# Fitting an antibody to an ArsR/SmtB family transcription factor

The site on this bacterial ArsR/SmtB family transcription factor mixes opposite charges with greasy patches. Arginines, glutamates and a lysine sit among leucines and alanines, so an antibody has to cover hydrocarbon while leaving charged groups with partners or access to water.

Target sequence: MLNDNAEARDDAADPLDAIELQEMLLVLGDPVRFKIVKGLARLGEANCTRLDLPVSKSTATHHFQVLRNAGVISTRNEGTARLSTLREREMERRFPGFLKAVLQQQD

Starting antibody Fv: VH: EVQLVESGGGLVQPGGSLRLSCAASGFDFDWYAMSWVRQAPGKGLEWVSLIDKYDITYYADSVKGRFIISRDNSKNTLYLQMNSLRAEDTAVYYCARHEKNRPFSVWGQGTTVTVSS VL: DIQLTQSPSFLSASVGDRVTITCRASQGISSFLAWYQQKPGKAPKLLIYGASNLQSGVPSRFSGSGSGTEFKLTISSLQPEDFATYYCQQVYQVPPITFGQGTRLEIK

Co-folded model of the target and the binder:
Amino acid sequence: MLNDNAEARDDAADPLDAIELQEMLLVLGDPVRFKIVKGLARLGEANCTRLDLPVSKSTATHHFQVLRNAGVISTRNEGTARLSTLREREMERRFPGFLKAVLQQQD
Amino acid sequence: EVQLVESGGGLVQPGGSLRLSCAASGFDFDWYAMSWVRQAPGKGLEWVSLIDKYDITYYADSVKGRFIISRDNSKNTLYLQMNSLRAEDTAVYYCARHEKNRPFSVWGQGTTVTVSS
Amino acid sequence: DIQLTQSPSFLSASVGDRVTITCRASQGISSFLAWYQQKPGKAPKLLIYGASNLQSGVPSRFSGSGSGTEFKLTISSLQPEDFATYYCQQVYQVPPITFGQGTRLEIK
């Protein structure tokens, strides 16, 4: 639909400003959400199909929504595709060094 | 002005090593994934290697295990260490900046590597 | 790995002509395709990204179309400065990033 921001507080409507680190760790701790985040870091932007997730489309949609509500990703429409990207600059502003520390580990 | 300037190319014997550098200016280097792309004489473009902003690296199969991409964000510089060079590595090597959707909007002018006995 | 095949490999045309270059992918890549122009002795220049989006600073006579496995670059009215080699590039699968073999365009 439109912007899926979750409002934890009534300031600037940026969920990253309201979310605490412990909650962010829970958001990223899910194996599917972690795979989404790693895939977006590798690919730059992607839709669900490009990430080749090991779950149903409806389950993947839920996980994308959780990431959007936490402020980790943003999503835009291009034609019929919904393309998601990591909000990398905003994440670095809110949690300095966090994404790098999490994503630097190779499989 | 946004610029990428490669250096370090030259003539080297098979089995030798070279280190290429790419100096970046005019943009926030830390926030971009970077690649090396090469072009053998009279041939098409071949992607060589990518390093993202999280220092995660990827390589084409043809260079995996021989080439090492790295970056120094304090010097705004991308590197390619090329070891165990072969004749088929002879090419112009371009450094290129990824956009978020992964095409290359900014390229250097290239540096020439010649591997010959 | 995703292979890209361009057609034709060589094309000769006159100033003012409409020119179309085709890129075919060995599997579906949605719209994750870019087009580049390369003049002799120069680095490639990005023309089109996302199959159909014109890069800033690129003349409007260039356009891109297609999705899935077949893509086209069109020059609506060929100019003398359009003499170059053109490459398509997929960024759907990374690694590896792959390019088409190129199309050399000569101006009569």
């Amino acid at each position: 639909m439109l912007n899926d921001n979750a409002e934890a507080r009534d300031d600037a409507a940026d969920p990253l400003d309201a979310i605490e680190l412990q909650e962010m760790l829970l958001v990223l701790g899910d194996p599917v959400r972690f795979k989404i985040v790693k895939g977006l870091a590798r690919l730059g932007e992607a839709n669900c199909t490009r990430l080749d997730l090991p779950v149903s489309k409806s389950t993947a949609t839920h996980h994308f929504q959780v990431l959007r509500n936490a402020g980790v990703i943003s999503t835009r429409n291009e034609g019929t595709a919904r393309l998601s990207t990591l909000r990398e600059r905003e994440m670095e502003r809110r949690f300095p060094g966090f994404l790098k520390a999490v994503l630097q580990q190779q499989d | 002005e946004v610029q990428l300037v490669e250096s370090g190319g030259g003539l080297v014997q098979p089995g030798g090593s070279l280190r290429l550098s790419c100096a970046a200016s005019g943009f926030d280097f830390d926030w971009y994934a970077m690649s090396w792309v090469r072009q053998a004489p009279g041939k098409g473009l071949e992607w060589v290697s990518l390093i993202d902003k999280y220092d995660i690296t990827y390589y084409a199969d043809s260079v995996k295990g021989r080439f090492i991409i790295s970056r120094d964000n304090s010097k705004n510089t991308l590197y390619l260490q090329m070891n165990s060079l072969r004749a088929e590595d002879t090419a112009v090597y371009y450094c290129a900046r990824h956009e978020k959707n992964r095409p290359f909007s900014v390229w250097g002018q290239g540096t020439t590597v010649t591997v010959s006995s | 790995d995703i292979q890209l095949t361009q057609s034709p490999s060589f094309l000769s045309a006159s100033v003012g002509d409409r020119v179309t270059i085709t890129c075919r992918a060995s599997q579906g890549i949605s719209s994750f395709l870019a087009w580049y122009q390369q003049k002799p002795g120069k680095a490639p220049k990005l023309l089109i990204y996302g199959a159909s989006n014109l890069q800033s600073g690129v003349p409007s006579r260039f356009s891109g179309s297609g999705s899935g496995t077949e893509f086209k670059l069109t020059i609506s009215s060929l100019q003398p400065e359009d003499f170059a080699t053109y490459y398509c590039q997929q960024v759907y699968q990374v690694p590896p990033i792959t390019f088409g073999q190129g199309t050399r365009l000569e101006i009569k």

All structures and outcomes here are computed, with a structure prediction model's interface score standing in for an assay. Residues are numbered sequentially along each chain. Each design is built from and compared with the best so far, called the reference, which begins as the starting antibody.

1. Light-chain F32L and V94A are predicted to impair binding. In CDR-L1, Leu32 still meets target Arg50. In CDR-L3, however, Ala94 gives up valine's contact with target Leu43 and its backbone hydrogen bond to Arg42, perhaps because a methyl group is too small here.

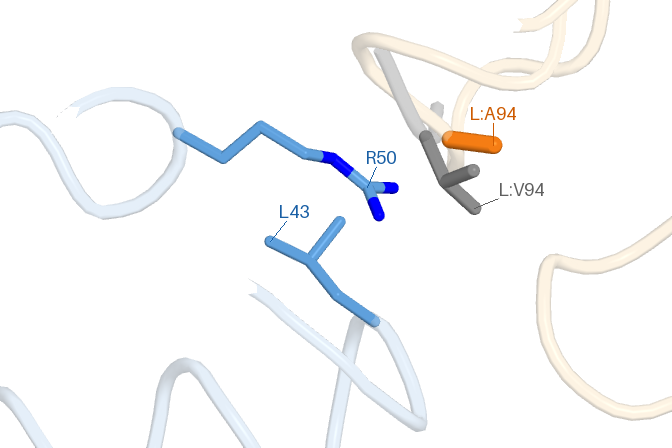
Light-chain V94A near target Leu43 and Arg50, with the old side chain gray, the new one orange and target residues blue. Throughout, dashed lines are the polar contacts of just the one model drawn; some don't hold up in repeat predictions, and the text doesn't count them.

2. Heavy-chain K100V and R102T, in CDR-H3, score below the reference. Val100 trades target Thr85 for Arg42 and Leu43. Arg102 had lain against Leu43 and hydrogen-bonded to the backbone of target Ala41 and Arg42; threonine, probably too short, makes no lasting contact.

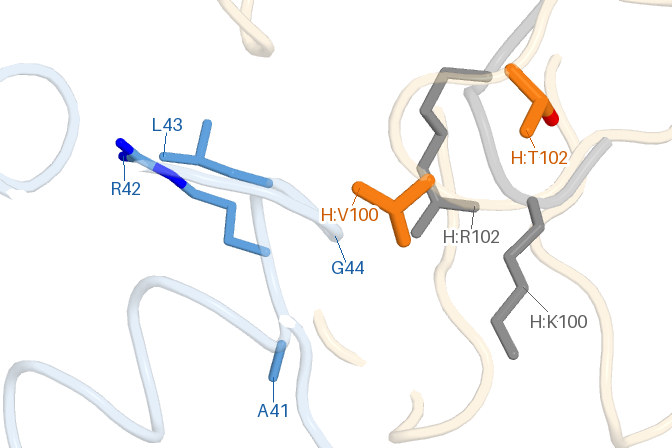
Heavy-chain K100V and R102T near target Ala41, Arg42 and Leu43, with the old binder overlaid on the new pose.

3. Heavy-chain K100R with light-chain Y92L leaves predicted binding about unchanged. Arg100 keeps target Thr85 and adds Gly44, while Leu92 stays against target Arg50 but loses the backbone hydrogen bond. Heavy-chain Asn101 picks up such a bond to Arg50, possibly compensating. The reference stays.

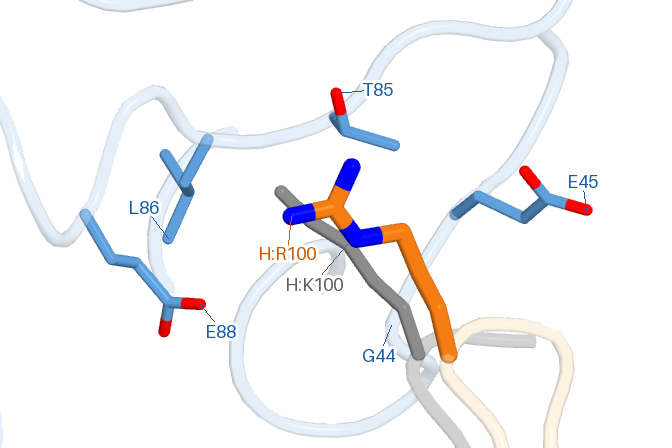
Heavy-chain K100R near target Gly44, Thr85 and Glu88.

4. Heavy-chain Y54W and Y58I, in CDR-H2, bring a predicted loss. Trp54 occupies tyrosine's patch of target Ala41, Glu88, Leu99, Lys100 and Leu103, exchanging a hydrogen bond to Glu88 for a backbone one to Gln104. Ile58 only grazes target Arg42, where the tyrosine ring used to rest.

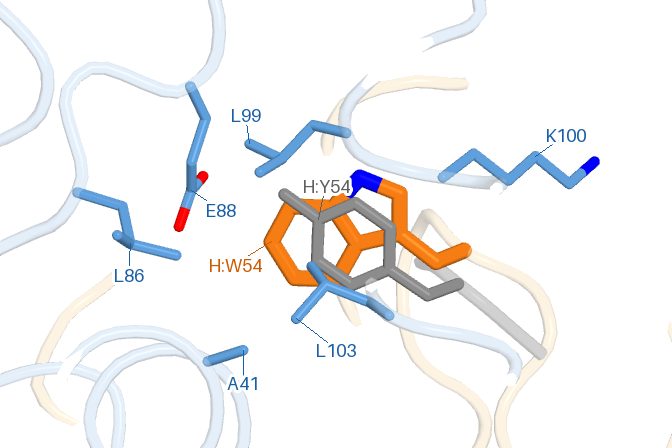
Heavy-chain Y54W among target Ala41, Glu88, Leu99 and Leu103.

5. Heavy-chain I56V and light-chain F32W are predicted to improve binding. Val56 draws back from target Leu103, but Trp32 extends beyond target Arg50 to Glu45 and Leu83. The broader ring is the likelier source of the gain, even as light-chain Asn53 loses its hydrogen bond to target Glu78. Both edits enter the reference.

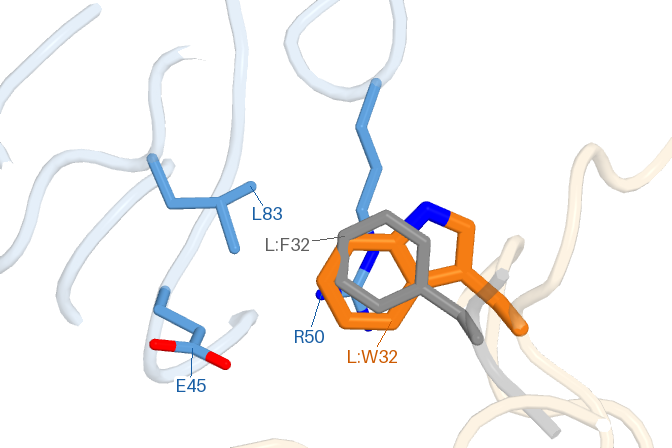
Light-chain F32W beside target Glu45, Arg50 and Leu83.

6. Heavy-chain Y54F and Y58S are predicted to diminish binding. Phe54 keeps the patch and adds target Leu86 and a backbone bond to Gln104, but has no hydroxyl for Glu88. Ser58 leaves target Arg42 altogether. Either loss could matter.

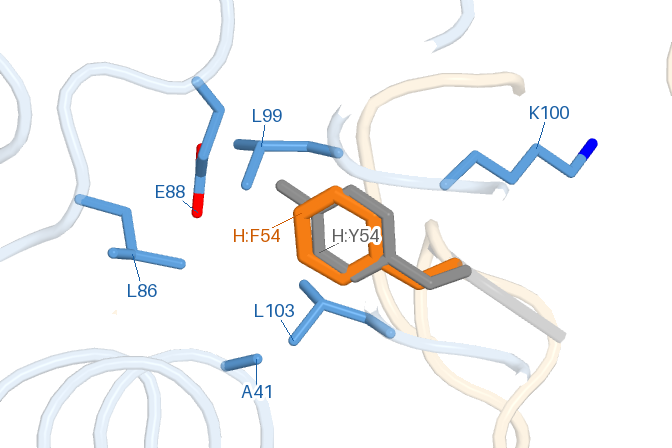
Heavy-chain Y54F among target Ala41, Leu86, Glu88 and Leu103.

7. Heavy-chain K100G, N101Y and R102Y score far below the reference. The model cannot place this antibody reliably, so its contacts are unknown. The edits remove the asparagine beside target Glu45 and the arginine that bonds to the backbone of target Ala41 and Arg42, a plausible anchor.

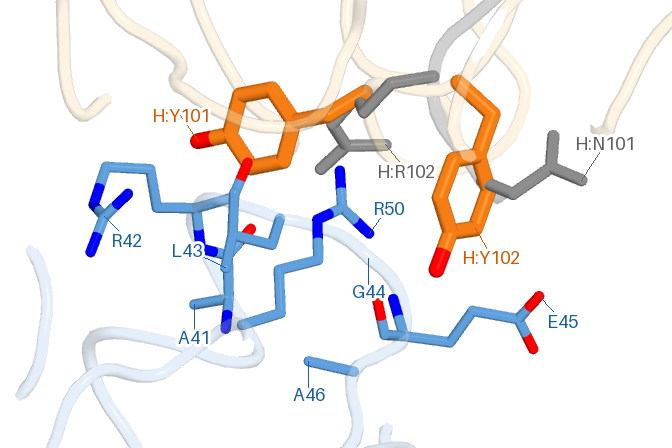
Heavy-chain N101Y and R102Y near target Ala41, Arg42 and Glu45, with the variant overlaid on the earlier pose.

8. Heavy-chain Y54Q, D55I and Y58A produce a large predicted loss. No dependable pose emerges. CDR-H2 sheds both tyrosine rings along with Asp55's salt bridge to target Lys100, which may leave it little to hold on with.

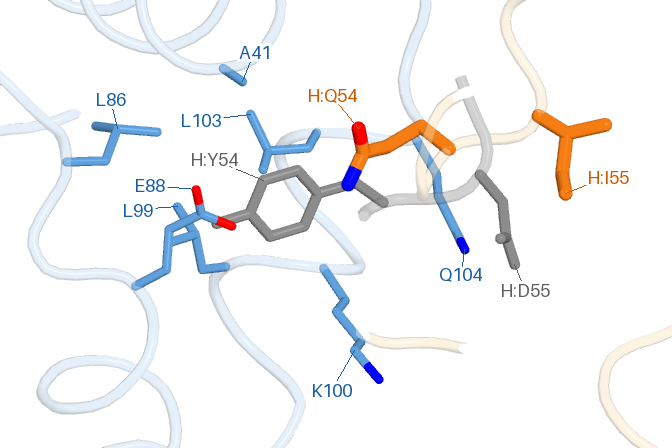
Heavy-chain Y54Q and D55I near target Leu99, Lys100 and Leu103.

9. Heavy-chain D52N, Y54L and R102K are predicted to impair binding severely, and the pose is uncertain. Asp52 had only brushed target Ala41, making the other edits likelier causes. Leucine lacks tyrosine's flat face, and lysine keeps arginine's charge without its spread of hydrogen-bond donors.

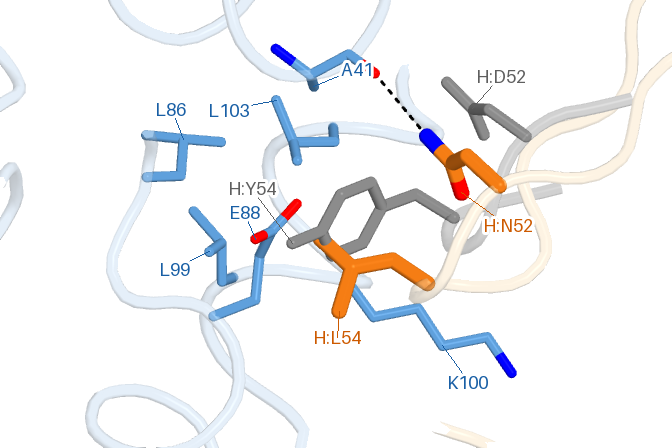
Heavy-chain Y54L and D52N near target Ala41, Leu99 and Leu103.

10. Heavy-chain K53I and H98N are predicted to boost binding greatly. Ile53 still touches target Glu88, but the salt bridge passes to heavy-chain Lys100, and heavy-chain Tyr54 lets go of Glu88. The glutamate may be better served from CDR-H3. Position 98 has no stable target contact either way, though it could act indirectly. This becomes the reference.

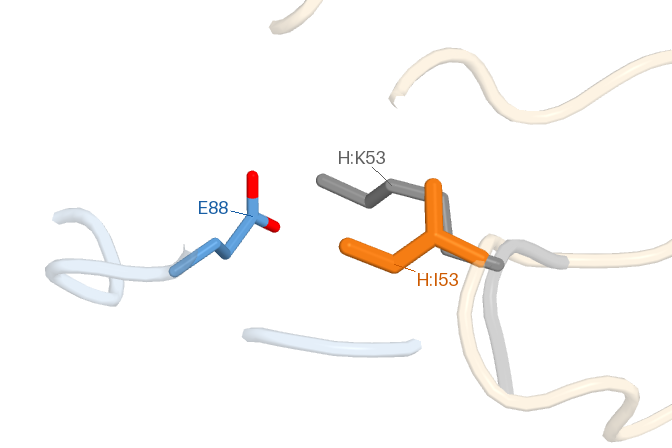
Heavy-chain K53I beside target Glu88.

11. Heavy-chain I53K and T57L score far below the reference. Lys53 reclaims target Glu88, as does heavy-chain Tyr54, while heavy-chain Lys100 loses that salt bridge and its backbone bond to target Glu45. This supports the idea that it matters which lysine pairs with Glu88, although Leu57, skimming target Gln106, may contribute.

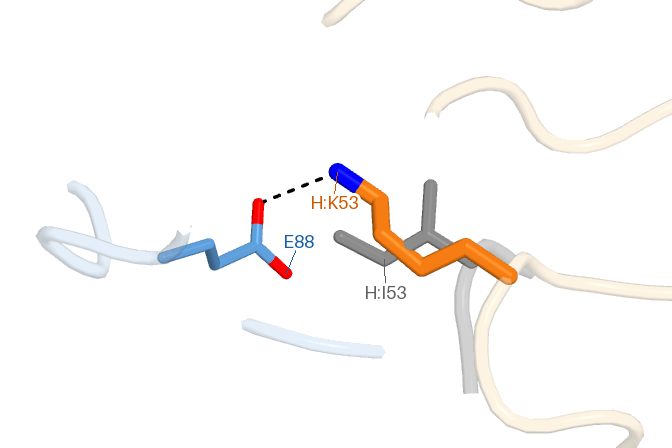
Heavy-chain I53K beside target Glu88.

12. Heavy-chain Y54R, Y58W and K100R give a steep predicted loss, with no trustworthy pose. Arg54 would bring positive charge to a largely greasy patch beside target Lys100. The edits also replace the ring against target Arg42 and the lysine now paired with target Glu88, so the cause is unresolved.

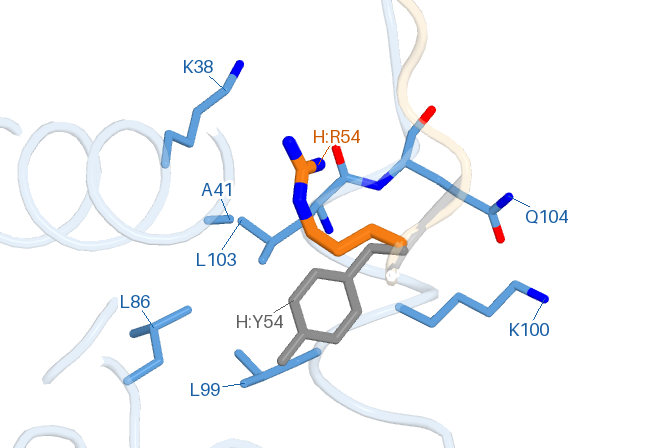
Heavy-chain Y54R near target Leu99, Lys100 and Leu103, with the variant overlaid on the earlier pose.

13. Heavy-chain Y54W and light-chain V94N are predicted to diminish binding sharply. Trp54 adds target Leu86, Glu88 and a backbone bond to Gln104, so more contact is no guarantee. Polar Asn94 pulls away from target Leu43, probably a poor match for it, and the backbone bond to Arg42 shifts to light-chain Pro95.

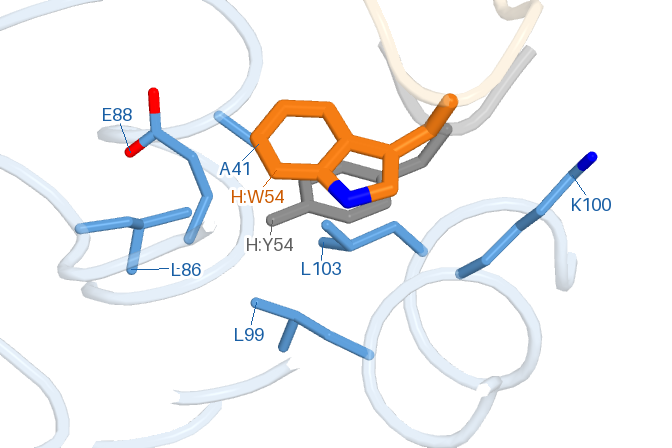
Heavy-chain Y54W among target Leu86, Glu88, Leu99 and Leu103.

14. Heavy-chain I53V and T57I with light-chain Y92E score far below the reference. Glu92 forms a salt bridge with target Arg50, but forfeits tyrosine's close contact and backbone bond, and an exposed ion pair may not repay that. Val53 hardly reaches target Glu88, to which heavy-chain Tyr54 bonds again. Ile57 stays clear of the target.

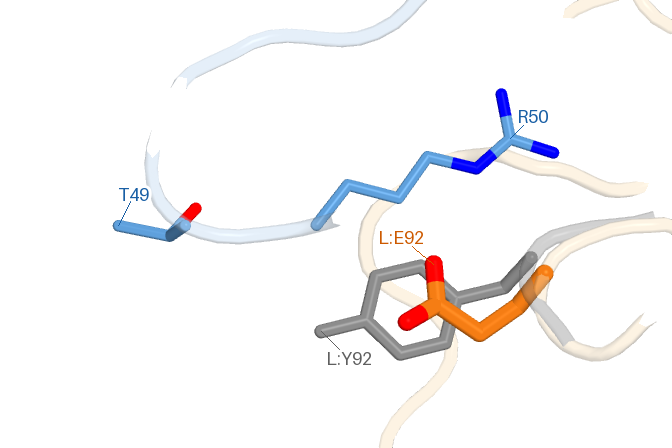
Light-chain Y92E beside target Thr49 and Arg50.

15. Heavy-chain Y58P with light-chain Y49R and Y92L is predicted to impair binding. Pro58 abandons target Arg42, and Leu92 again touches target Arg50 without the backbone bond. Framework position 49 stays out of contact. Light-chain Trp32 also loses target Glu45, and light-chain Val94 its bond to Arg42, suggesting a wider loosening.

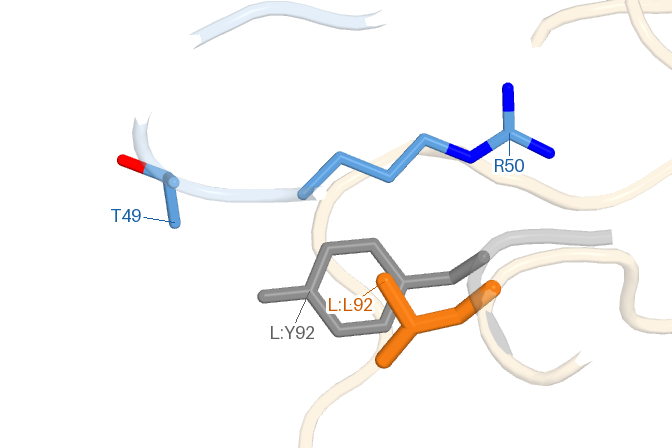
Light-chain Y92L beside target Thr49 and Arg50.

16. Heavy-chain Y54F and light-chain Y92G yield a large predicted loss. Phe54 still fills its patch, and this reference has no Tyr54 bond to target Glu88 to lose. Suspicion therefore falls on Gly92, which has no side chain to lay against target Arg50 and loses the backbone bond as well.

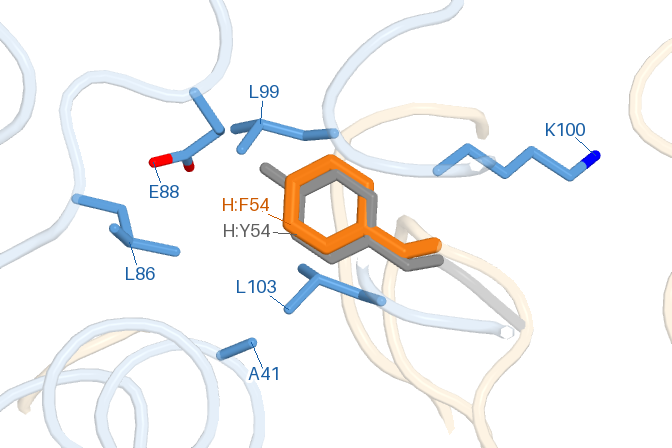
Heavy-chain Y54F among target Ala41, Leu86, Leu99 and Leu103.

17. Heavy-chain N101P and P103N with light-chain V94I score above the reference. Pro101 exchanges contact with target Glu45 for a backbone hydrogen bond to Arg50, while position 103 remains off the target. Ile94 preserves valine's hold on target Arg42 and Leu43. Moving the proline may shape CDR-H3 favorably, though no edit is tested alone. All are kept.

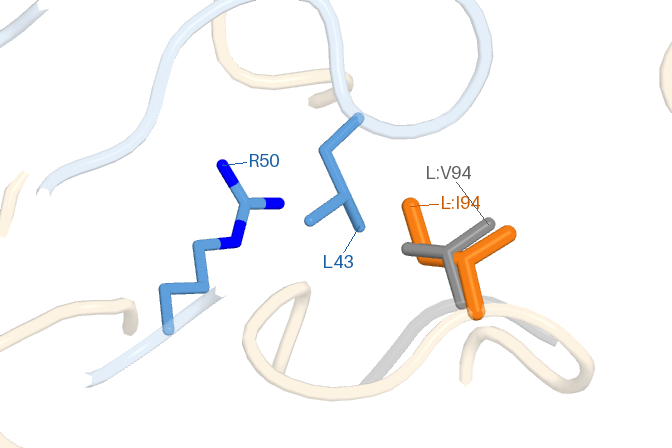
Light-chain V94I near target Leu43 and Arg50.

Design 17 is the best overall, with a confidently modelled interface and a score far above the start. It carries heavy-chain K53I, I56V, H98N, N101P and P103N, plus light-chain F32W and V94I.

Final sequence: VH: EVQLVESGGGLVQPGGSLRLSCAASGFDFDWYAMSWVRQAPGKGLEWVSLIDIYDVTYYADSVKGRFIISRDNSKNTLYLQMNSLRAEDTAVYYCARNEKPRNFSVWGQGTTVTVSS VL: DIQLTQSPSFLSASVGDRVTITCRASQGISSWLAWYQQKPGKAPKLLIYGASNLQSGVPSRFSGSGSGTEFKLTISSLQPEDFATYYCQQVYQIPPITFGQGTRLEIK

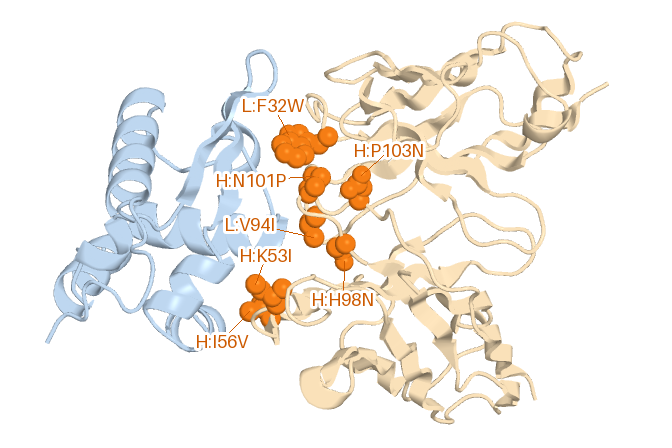
The final complex, with the target pale blue, the binder pale orange and side chains that differ from the start as orange spheres.

## What this target wants

Because edits always come in groups, these preferences are inferences. On the heavy chain, the predictions favor Tyr54 against target Ala41, Leu99 and Leu103, Tyr58 against Arg42, and Arg102 reaching the backbone of Ala41 and Arg42. They favor pairing target Glu88 with heavy-chain Lys100, with nonpolar Ile53 alongside. Heavy-chain Asp55 supplies the countercharge for target Lys100. The unedited heavy-chain Asp28 does the same for target Arg89, while heavy-chain Trp31 covers the surrounding helix.

Around target Arg50, the predictions favor aromatic light-chain Trp32 and Tyr92, with backbone hydrogen bonds from light-chain positions 91 and 92 and heavy-chain Pro101. Target Leu43 appears to suit a branched hydrophobic residue, valine or isoleucine, at light-chain 94.

They argue against replacing heavy-chain Tyr54, Tyr58 or Arg102, restoring a competing lysine at heavy-chain 53, putting glycine or glutamate at light-chain 92, or making light-chain 94 tiny or polar.